# Shaping a nanobody against FliW

Our target is FliW, a flagellar assembly factor from Bacillota. The site combines a stretch of exposed backbone, a hydrophobic patch formed by helices and strands, and acidic side chains nearby.

The target sequence: MLKIKTKYFGQIEIDENKIITFVSGIVGFESLKKFILIDHPGNEQIKWLQSVEEPNFALPLVDPLLFFPDYSPTVSKEYISPLKIQSLADAVVLCVLTVPQDLKVTVNLKAPIILNPIESLADQIIAENPEYKTKHPIKLLSDANEGR

The starting nanobody, 126 residues long: EVQLVESGGGLVQPGGSLRLSCAASGFTIGSVGMSWVRQAPGKGLEWIGRITEGGRTNYNPSLKSLVTISRDNSKNTLYLQMNSLRAEDTATYYCARQVSKDSPFTVTINGRLDYWGQGTTVTVSS

This is the structural model for those sequences.
């Protein structure tokens, strides 16, 4: 077990075997290679990609299928092959959320994070689909709707 | 040639359970991914979950406690079990085949929903 500091979750203990290694890194933050996924308290749709190395860096992610059931990113084999995915059916796809002050939440469909959960390897890879943009509006479900 | 036919919809009381079926023809259901999607009256599409060709399932977390996706490859049929139904679960429920098309230089992940059934309507009303 490893102890890490985080801005939003305090000091937490993590299983070193669950650390995700980014091969090329996240655009604009390529020096950060080691991450962990943390569930968002109170909303199971959101996961946080928390840097193990930089406590102030975490990205909110969602499964894009929740909002776009036909989401099917086409990516270059050159960029995905380092992830060592044996079957693409096993790949995990997560997209970065942007939550601005006006609460007009968007999801980045252009640059998904693709994870090999077996090898714990990931990268942010540009999708070649012309219809996928960096800011697609979405509506998050509130915790009150989970009381069904 | 390729067809998906949903069945098992109808009227159900709140708190009830229902199992929907999706009979596939023109392809082997276990060879591709399959998804369940629903549309409530006046609303957009809502993804329920999927089963991959390898048999792994993943679900919309808001529905995870209420639904189970399974398949019977010998009957070429996909199922959606729904429990503890509420009025907001009133919708038309669709199954869809999820396939991708690769090229020499690219791959496609998840796959597109290329064939949809006509849907089966579930009404939850007291």
């Amino acid at each position: 077990m490893l102890k890490i500091k985080t801005k939003y979750f305090g000091q937490i203990e993590i299983d070193e075997n669950k650390i995700i290694t980014f091969v090329s890194g996240i655009v604009g933050f390529e020096s950060l290679k080691k991450f962990i996924l943390i569930d968002h308290p109170g909303n199971e749709q959101i996961k946080w990609l928390q840097s193990v190395e930089e406590p102030n860096f975490a990205l909110p992610l969602v499964d894009p299928l929740l909002f776009f059931p036909d989401y099917s990113p086409t990516v270059s084999k050159e960029y995905i092959s380092p992830l060592k995915i044996q079957s693409l059916a096993d790949a995990v796809v997560l997209c970065v959320l942007t939550v601005p002050q006006d609460l007009k939440v968007t999801v980045n469909l252009k640059a998904p994070i693709i994870l090999n959960p077996i090898e714990s390897l990931a990268d942010q890879i540009i999708a070649e689909n012309p219809e996928y943009k960096t800011k697609h509006p979405i509506k998050l479900l509130s915790d009150a709707n989970e009381g069904r | 040639e390729v067809q998906l036919v949903e069945s098992g919809g109808g009227l159900v009381q709140p708190g009830g359970s229902l199992r929907l079926s999706c009979a596939a023809s023109g392809f082997t259901i276990g060879s591709v991914g399959m998804s369940w999607v629903r549309q409530a009256p006046g609303k957009g599409l809502e993804w329920i979950g999927r089963i991959t060709e390898g048999g792994r399932t993943n679900y919309n977390p808001s529905l995870k406690s209420l639904v189970t996706i399974s398949r019977d490859n010998s009957k070429n049929t996909l199922y959606l079990q729904m429990n503890s139904l509420r009025a907001e679960d009133t919708a038309t429920y669709y199954c869809a085949r999820q396939v991708s098309k690769d090229s020499p230089f690219t791959v496609t992940i998840n796959g597109r929903l290329d064939y949809w059934g006509q849907g089966t309507t579930v009404t939850v009303s007291s």

Every structure and every verdict on binding here is computed, not measured. Numbering runs sequentially along each chain and follows no antibody scheme.

At the outset, the nanobody's CDR3 lies along FliW from Pro69 to Lys77, while CDR2 and the framework meet FliW residues including Leu65, Leu66, Ala89 and Asp90. Each substitution is made in the best nanobody so far, which we call the working design.

## Thr52Ile

We begin in CDR2, where Thr52 rests against FliW Ala89. The isoleucine variant's predicted binding parallels that of the working design, so threonine stays. Isoleucine touches the same alanine, and its extra hydrophobicity apparently finds nothing more to cover.

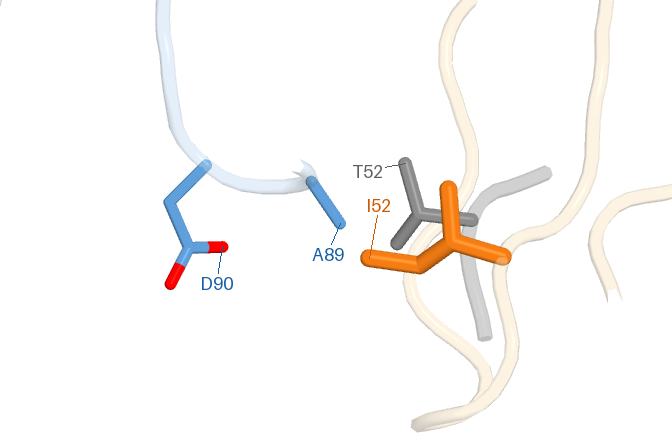
Thr52Ile near FliW Ala89 and Asp90, with the old side chain in gray, the new one in orange and target residues in blue. Dashes in these pictures mark polar contacts in a single prediction; only those that persist from model to model count as bonds in the text.

## Phe105Asp

In CDR3, Phe105 forms a backbone-to-backbone hydrogen bond with FliW Lys77. With aspartate here, the predicted consequence for complex formation is a gain, and this becomes the working design. The backbone bond persists, so the contacts alone don't explain the result. Perhaps a negative charge near that lysine is more useful than an aromatic ring with no partner.

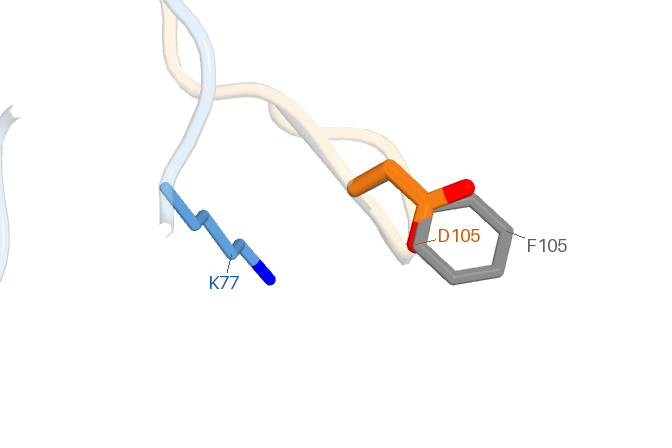
Phe105Asp beside FliW Lys77.

## Asn58Pro

Asn58, in CDR2, hydrogen-bonds to FliW Asp63 in the working design. Following its substitution by proline, predicted binding is reduced, and we keep asparagine. Proline makes no lasting contact, and although nanobody Val37 now reaches FliW Pro69, nanobody Arg50, Arg56 and Arg112 each lose an interaction. The rigid ring may shift the interface as well as removing a hydrogen bond.

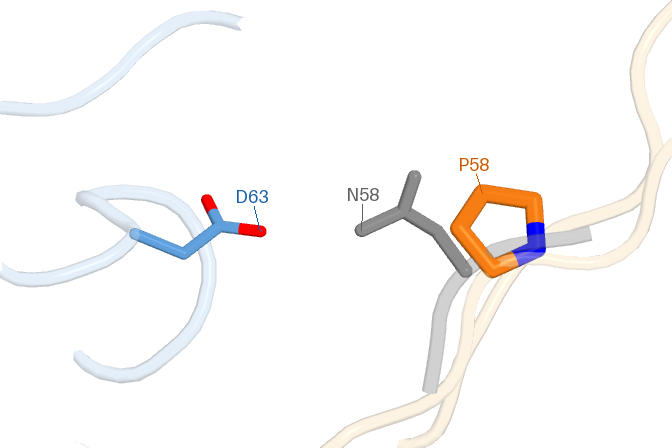
Asn58Pro beside FliW Asp63.

## Arg112Asn

Arg112, in CDR3, lies against FliW Asp70 and Ser72 and forms salt bridges with Asp70 and Glu131. Set against the working design, the asparagine version is predicted to underperform, and it is dropped. The short, neutral side chain only grazes Asp70 and Ser72, and the missing salt bridges are the likely cost.

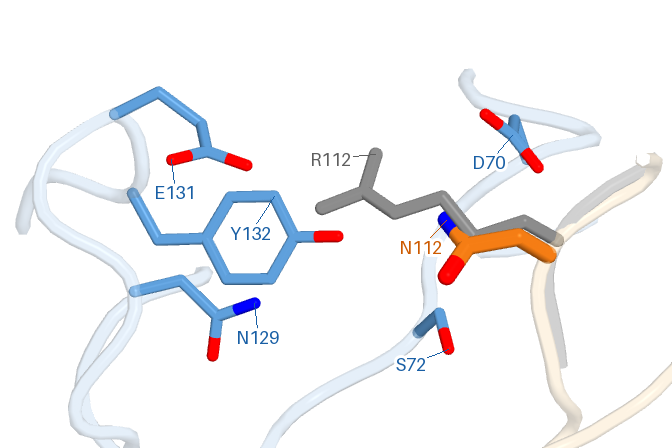
Arg112Asn among FliW Asp70, Ser72, Asn129, Glu131 and Tyr132.

## Gly111Ser

Next door, Gly111 hydrogen-bonds through its backbone to FliW Ser72. With serine here, the binder is expected to be far looser than the working design, so glycine remains. The variant cannot be placed reliably on the target, leaving no contacts to inspect. The loop may need glycine's small size or its unusual backbone angles.

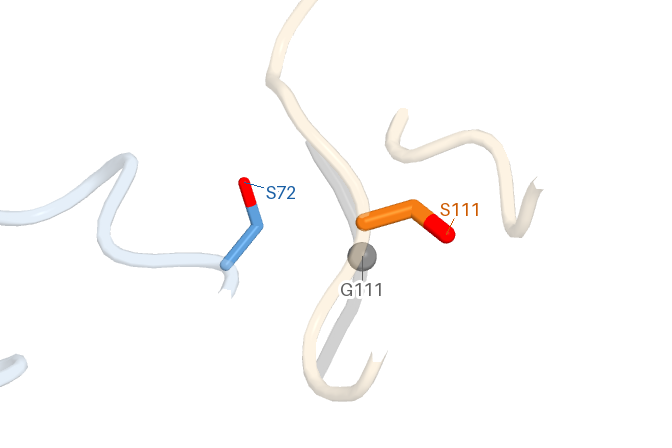
Gly111Ser beside FliW Ser72.

## Ile109Gly

Ile109, also in CDR3, nestles among FliW Pro73, Ile80, Val93 and Ile114, while its backbone bonds to Ser72 and Pro73. With glycine in its place, modelled binding appears greatly diminished, and the substitution is discarded. No dependable arrangement of the complex emerges. Removing the side chain presumably leaves the hydrophobic patch uncovered and the loop more mobile.

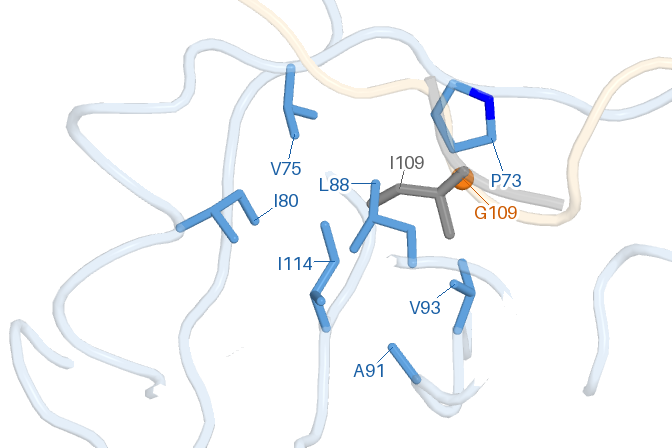
Ile109Gly amid FliW residues including Pro73, Ile80, Val93 and Ile114.

## Ile109Leu

Now the same isoleucine, seated on that hydrophobic patch, becomes its isomer leucine. This variant is predicted to outperform the working design, and we carry it forward alongside Phe105Asp.

Leucine retains the backbone bonds and the packing, and also reaches FliW Leu88. Nanobody Asn110 picks up FliW Val93, while nanobody Arg56 loses a hydrogen bond to the backbone of FliW Asp90. Moving the branch one carbon outward probably fits the patch more closely.

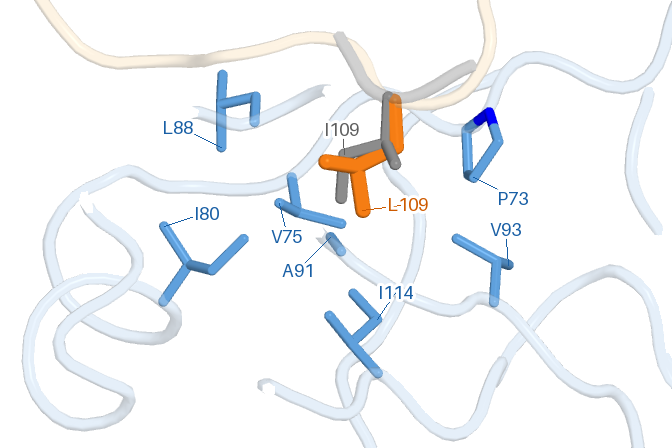
Ile109Leu amid FliW residues including Pro73, Ile80, Leu88, Val93 and Ile114.

## Arg112Thr

We return to Arg112, which now rests against FliW Asp70 and forms a salt bridge with it. The computed consequence of threonine is a loss in binding, so arginine stays.

Threonine hydrogen-bonds to FliW Ser72, but nanobody Leu109 loses its backbone bond to that serine. A salt bridge appears elsewhere, between nanobody Asp89 and FliW Arg148, apparently without compensating. Both neutral replacements suggest that this position needs arginine's charge and reach.

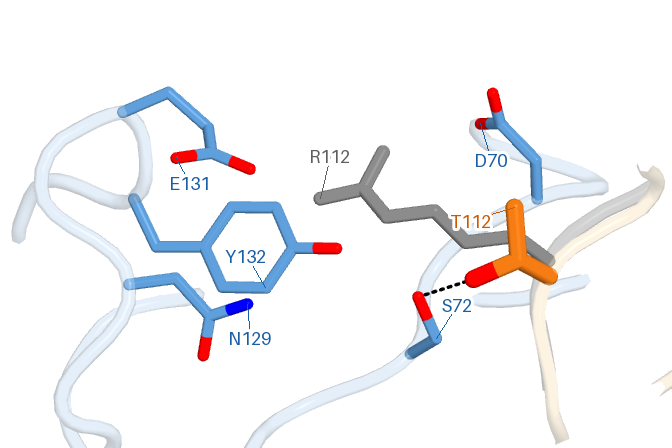
Arg112Thr among FliW Asp70, Ser72, Asn129, Glu131 and Tyr132.

## Gly111Asn

Here asparagine replaces Gly111, whose backbone bonds to FliW Ser72. Following this substitution, predicted binding is sharply reduced, and glycine is again retained. As with serine, the nanobody's position on the target is uncertain. Asparagine often tolerates glycine-like backbone angles, so there may simply be no room for a side chain.

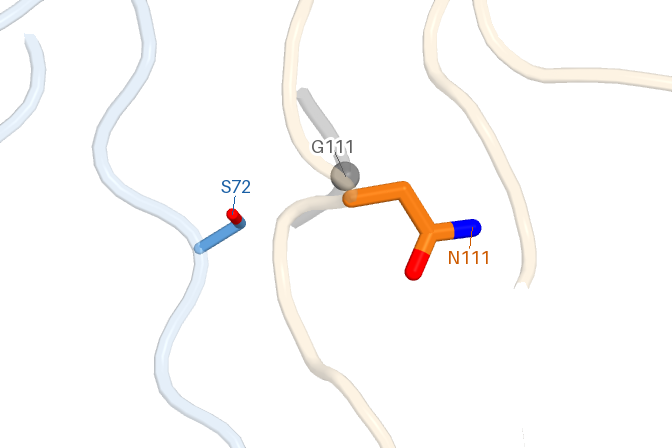
Gly111Asn beside FliW Ser72.

## Thr108Ser

Thr108, in CDR3, touches FliW Ser72 and hydrogen-bonds to Thr74. The serine version stands above the working design in predicted binding, and takes its place. Serine keeps the Thr74 bond and gives up the Ser72 contact, which doesn't obviously account for a gain. Possibly, shedding the methyl group lets the loop settle more comfortably.

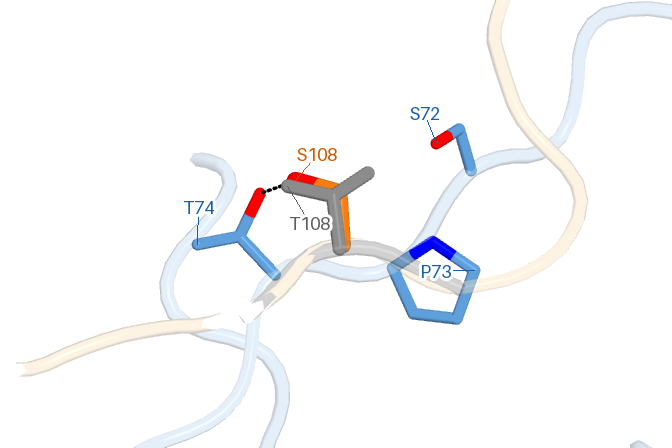
Thr108Ser alongside FliW Ser72, Pro73 and Thr74.

## Thr52Trp

Back in CDR2, tryptophan replaces Thr52, which still touches FliW Ala89. The prediction is a binder likely looser than the working design, so we keep threonine. The indole ring reaches FliW Leu88 as well as Ala89, but nanobody Arg50, Pro61 and Val107 lose their respective contacts with FliW Leu65, Leu66 and Lys77. Its bulk may pry other parts of the interface apart.

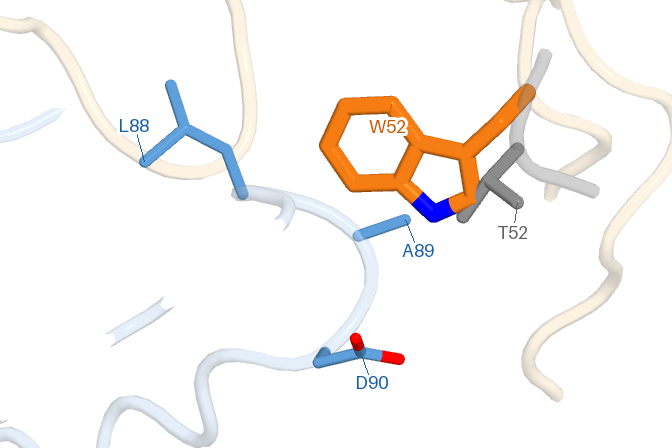
Thr52Trp near FliW Leu88, Ala89 and Asp90.

## Val107Gln

Val107, in CDR3, pairs its backbone with that of FliW Val75 and leans on Lys77, Ile80 and Leu88. In the presence of glutamine, computed binding appears severely diminished, and valine stays. The modelled complex is too uncertain to interpret, but a longer, polar side chain is plausibly a poor match for the target's isoleucine and leucine.

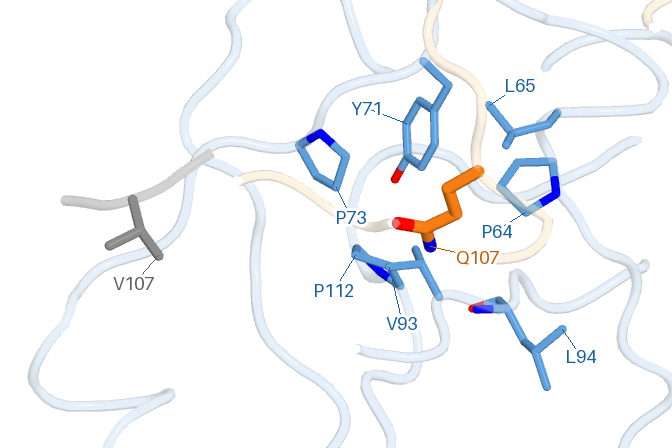
Val107Gln, laid onto the earlier design's pose, with FliW residues including Leu65, Tyr71, Pro73 and Val93.

## Arg50His

Arg50, in CDR2, lies against FliW Leu65. The histidine variant's predicted binding matches the working design, which is left as it is. Histidine only brushes Leu65, suggesting that close packing from this position contributes little.

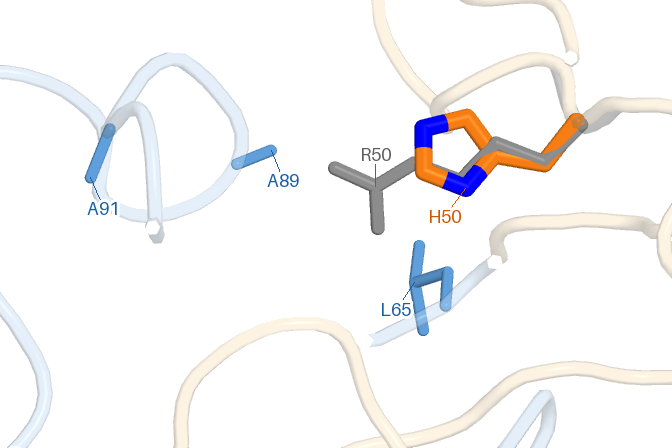
Arg50His near FliW Leu65, Ala89 and Ala91.

## Ser103Trp

Ser103, in CDR3, hydrogen-bonds through its backbone to FliW Lys77. Tryptophan makes no appreciable difference to predicted complex formation, and is not carried forward.

The backbone bond survives, and the ring meets FliW Thr74. Nanobody Asn58 gains a hydrogen bond to FliW Asp63, and nanobody Asp102 a salt bridge to FliW Lys77. However, nanobody Pro104 and Ser108 lose their respective bonds to FliW Lys77 and Thr74, so gains and losses may cancel.

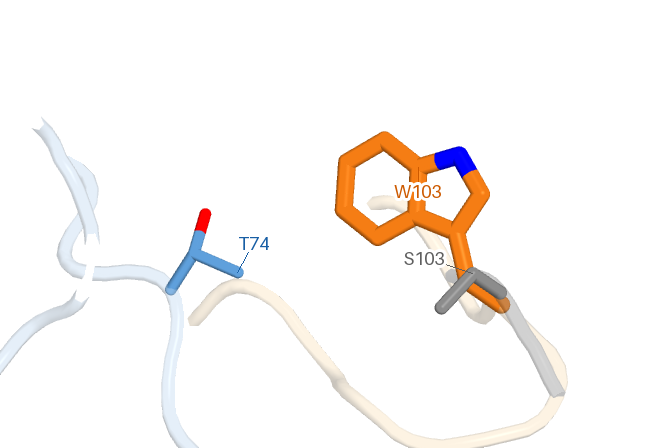
Ser103Trp beside FliW Thr74.

## Leu113Lys

Leu113, in CDR3, covers FliW Pro69 and Asp70, and its backbone bonds to Asp70. Following substitution by lysine, predicted binding is greatly reduced, and leucine stays.

Lysine keeps that bond and the Pro69 contact, and even adds a hydrogen bond to the Pro69 backbone, though it no longer packs against Asp70. These changes hardly explain so large a drop. One possibility is the cost of partly burying a charge.

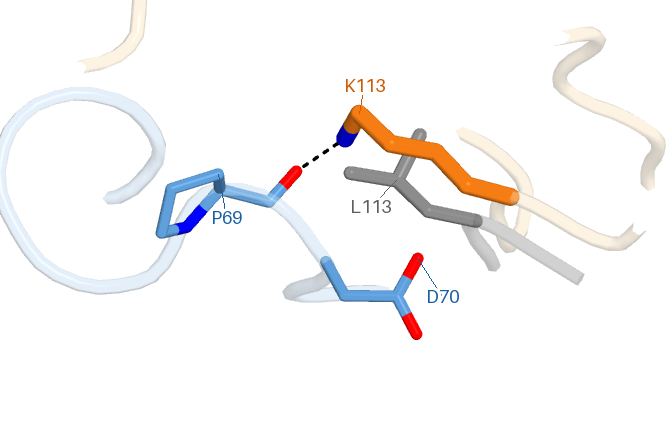
Leu113Lys beside FliW Pro69 and Asp70.

## Phe105Asp/Thr108Ser/Ile109Leu

The best design overall is Phe105Asp/Thr108Ser/Ile109Leu, with all three substitutions in CDR3. It is predicted to bind far better than the starting nanobody, and its interface is modelled with confidence.

Its sequence: EVQLVESGGGLVQPGGSLRLSCAASGFTIGSVGMSWVRQAPGKGLEWIGRITEGGRTNYNPSLKSLVTISRDNSKNTLYLQMNSLRAEDTATYYCARQVSKDSPDTVSLNGRLDYWGQGTTVTVSS

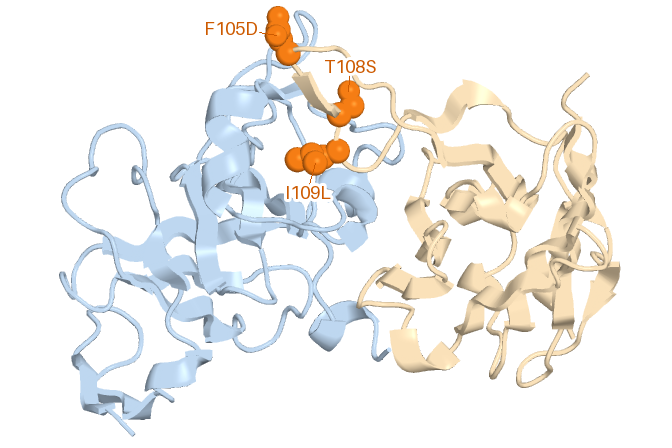
The whole final complex, with FliW in pale blue, the nanobody in pale orange and the Phe105Asp/Thr108Ser/Ile109Leu side chains as orange spheres.

## What FliW wants from a binder

The predictions favor a CDR3 whose backbone hydrogen-bonds along FliW from Asp70 to Lys77, anchored by nonpolar side chains. On the nanobody, that means valine at 107 and leucine at 109 for the patch around FliW Ile80 and Leu88, and leucine at 113 over FliW Pro69.

Around those anchors, they favor glycine at 111, arginine at 112 facing FliW Asp70 and Glu131, serine over threonine at 108, and aspartate over phenylalanine at 105. Histidine at 50, isoleucine at 52 and tryptophan at 103 are tolerated without predicted benefit.

Predicted binding falls with tryptophan at 52, proline at 58 or a short neutral residue at 112. Above all, the predictions advise against stripping the side chain from 109, adding one at 111, or putting polar or charged groups in place of the anchors at 107 and 113.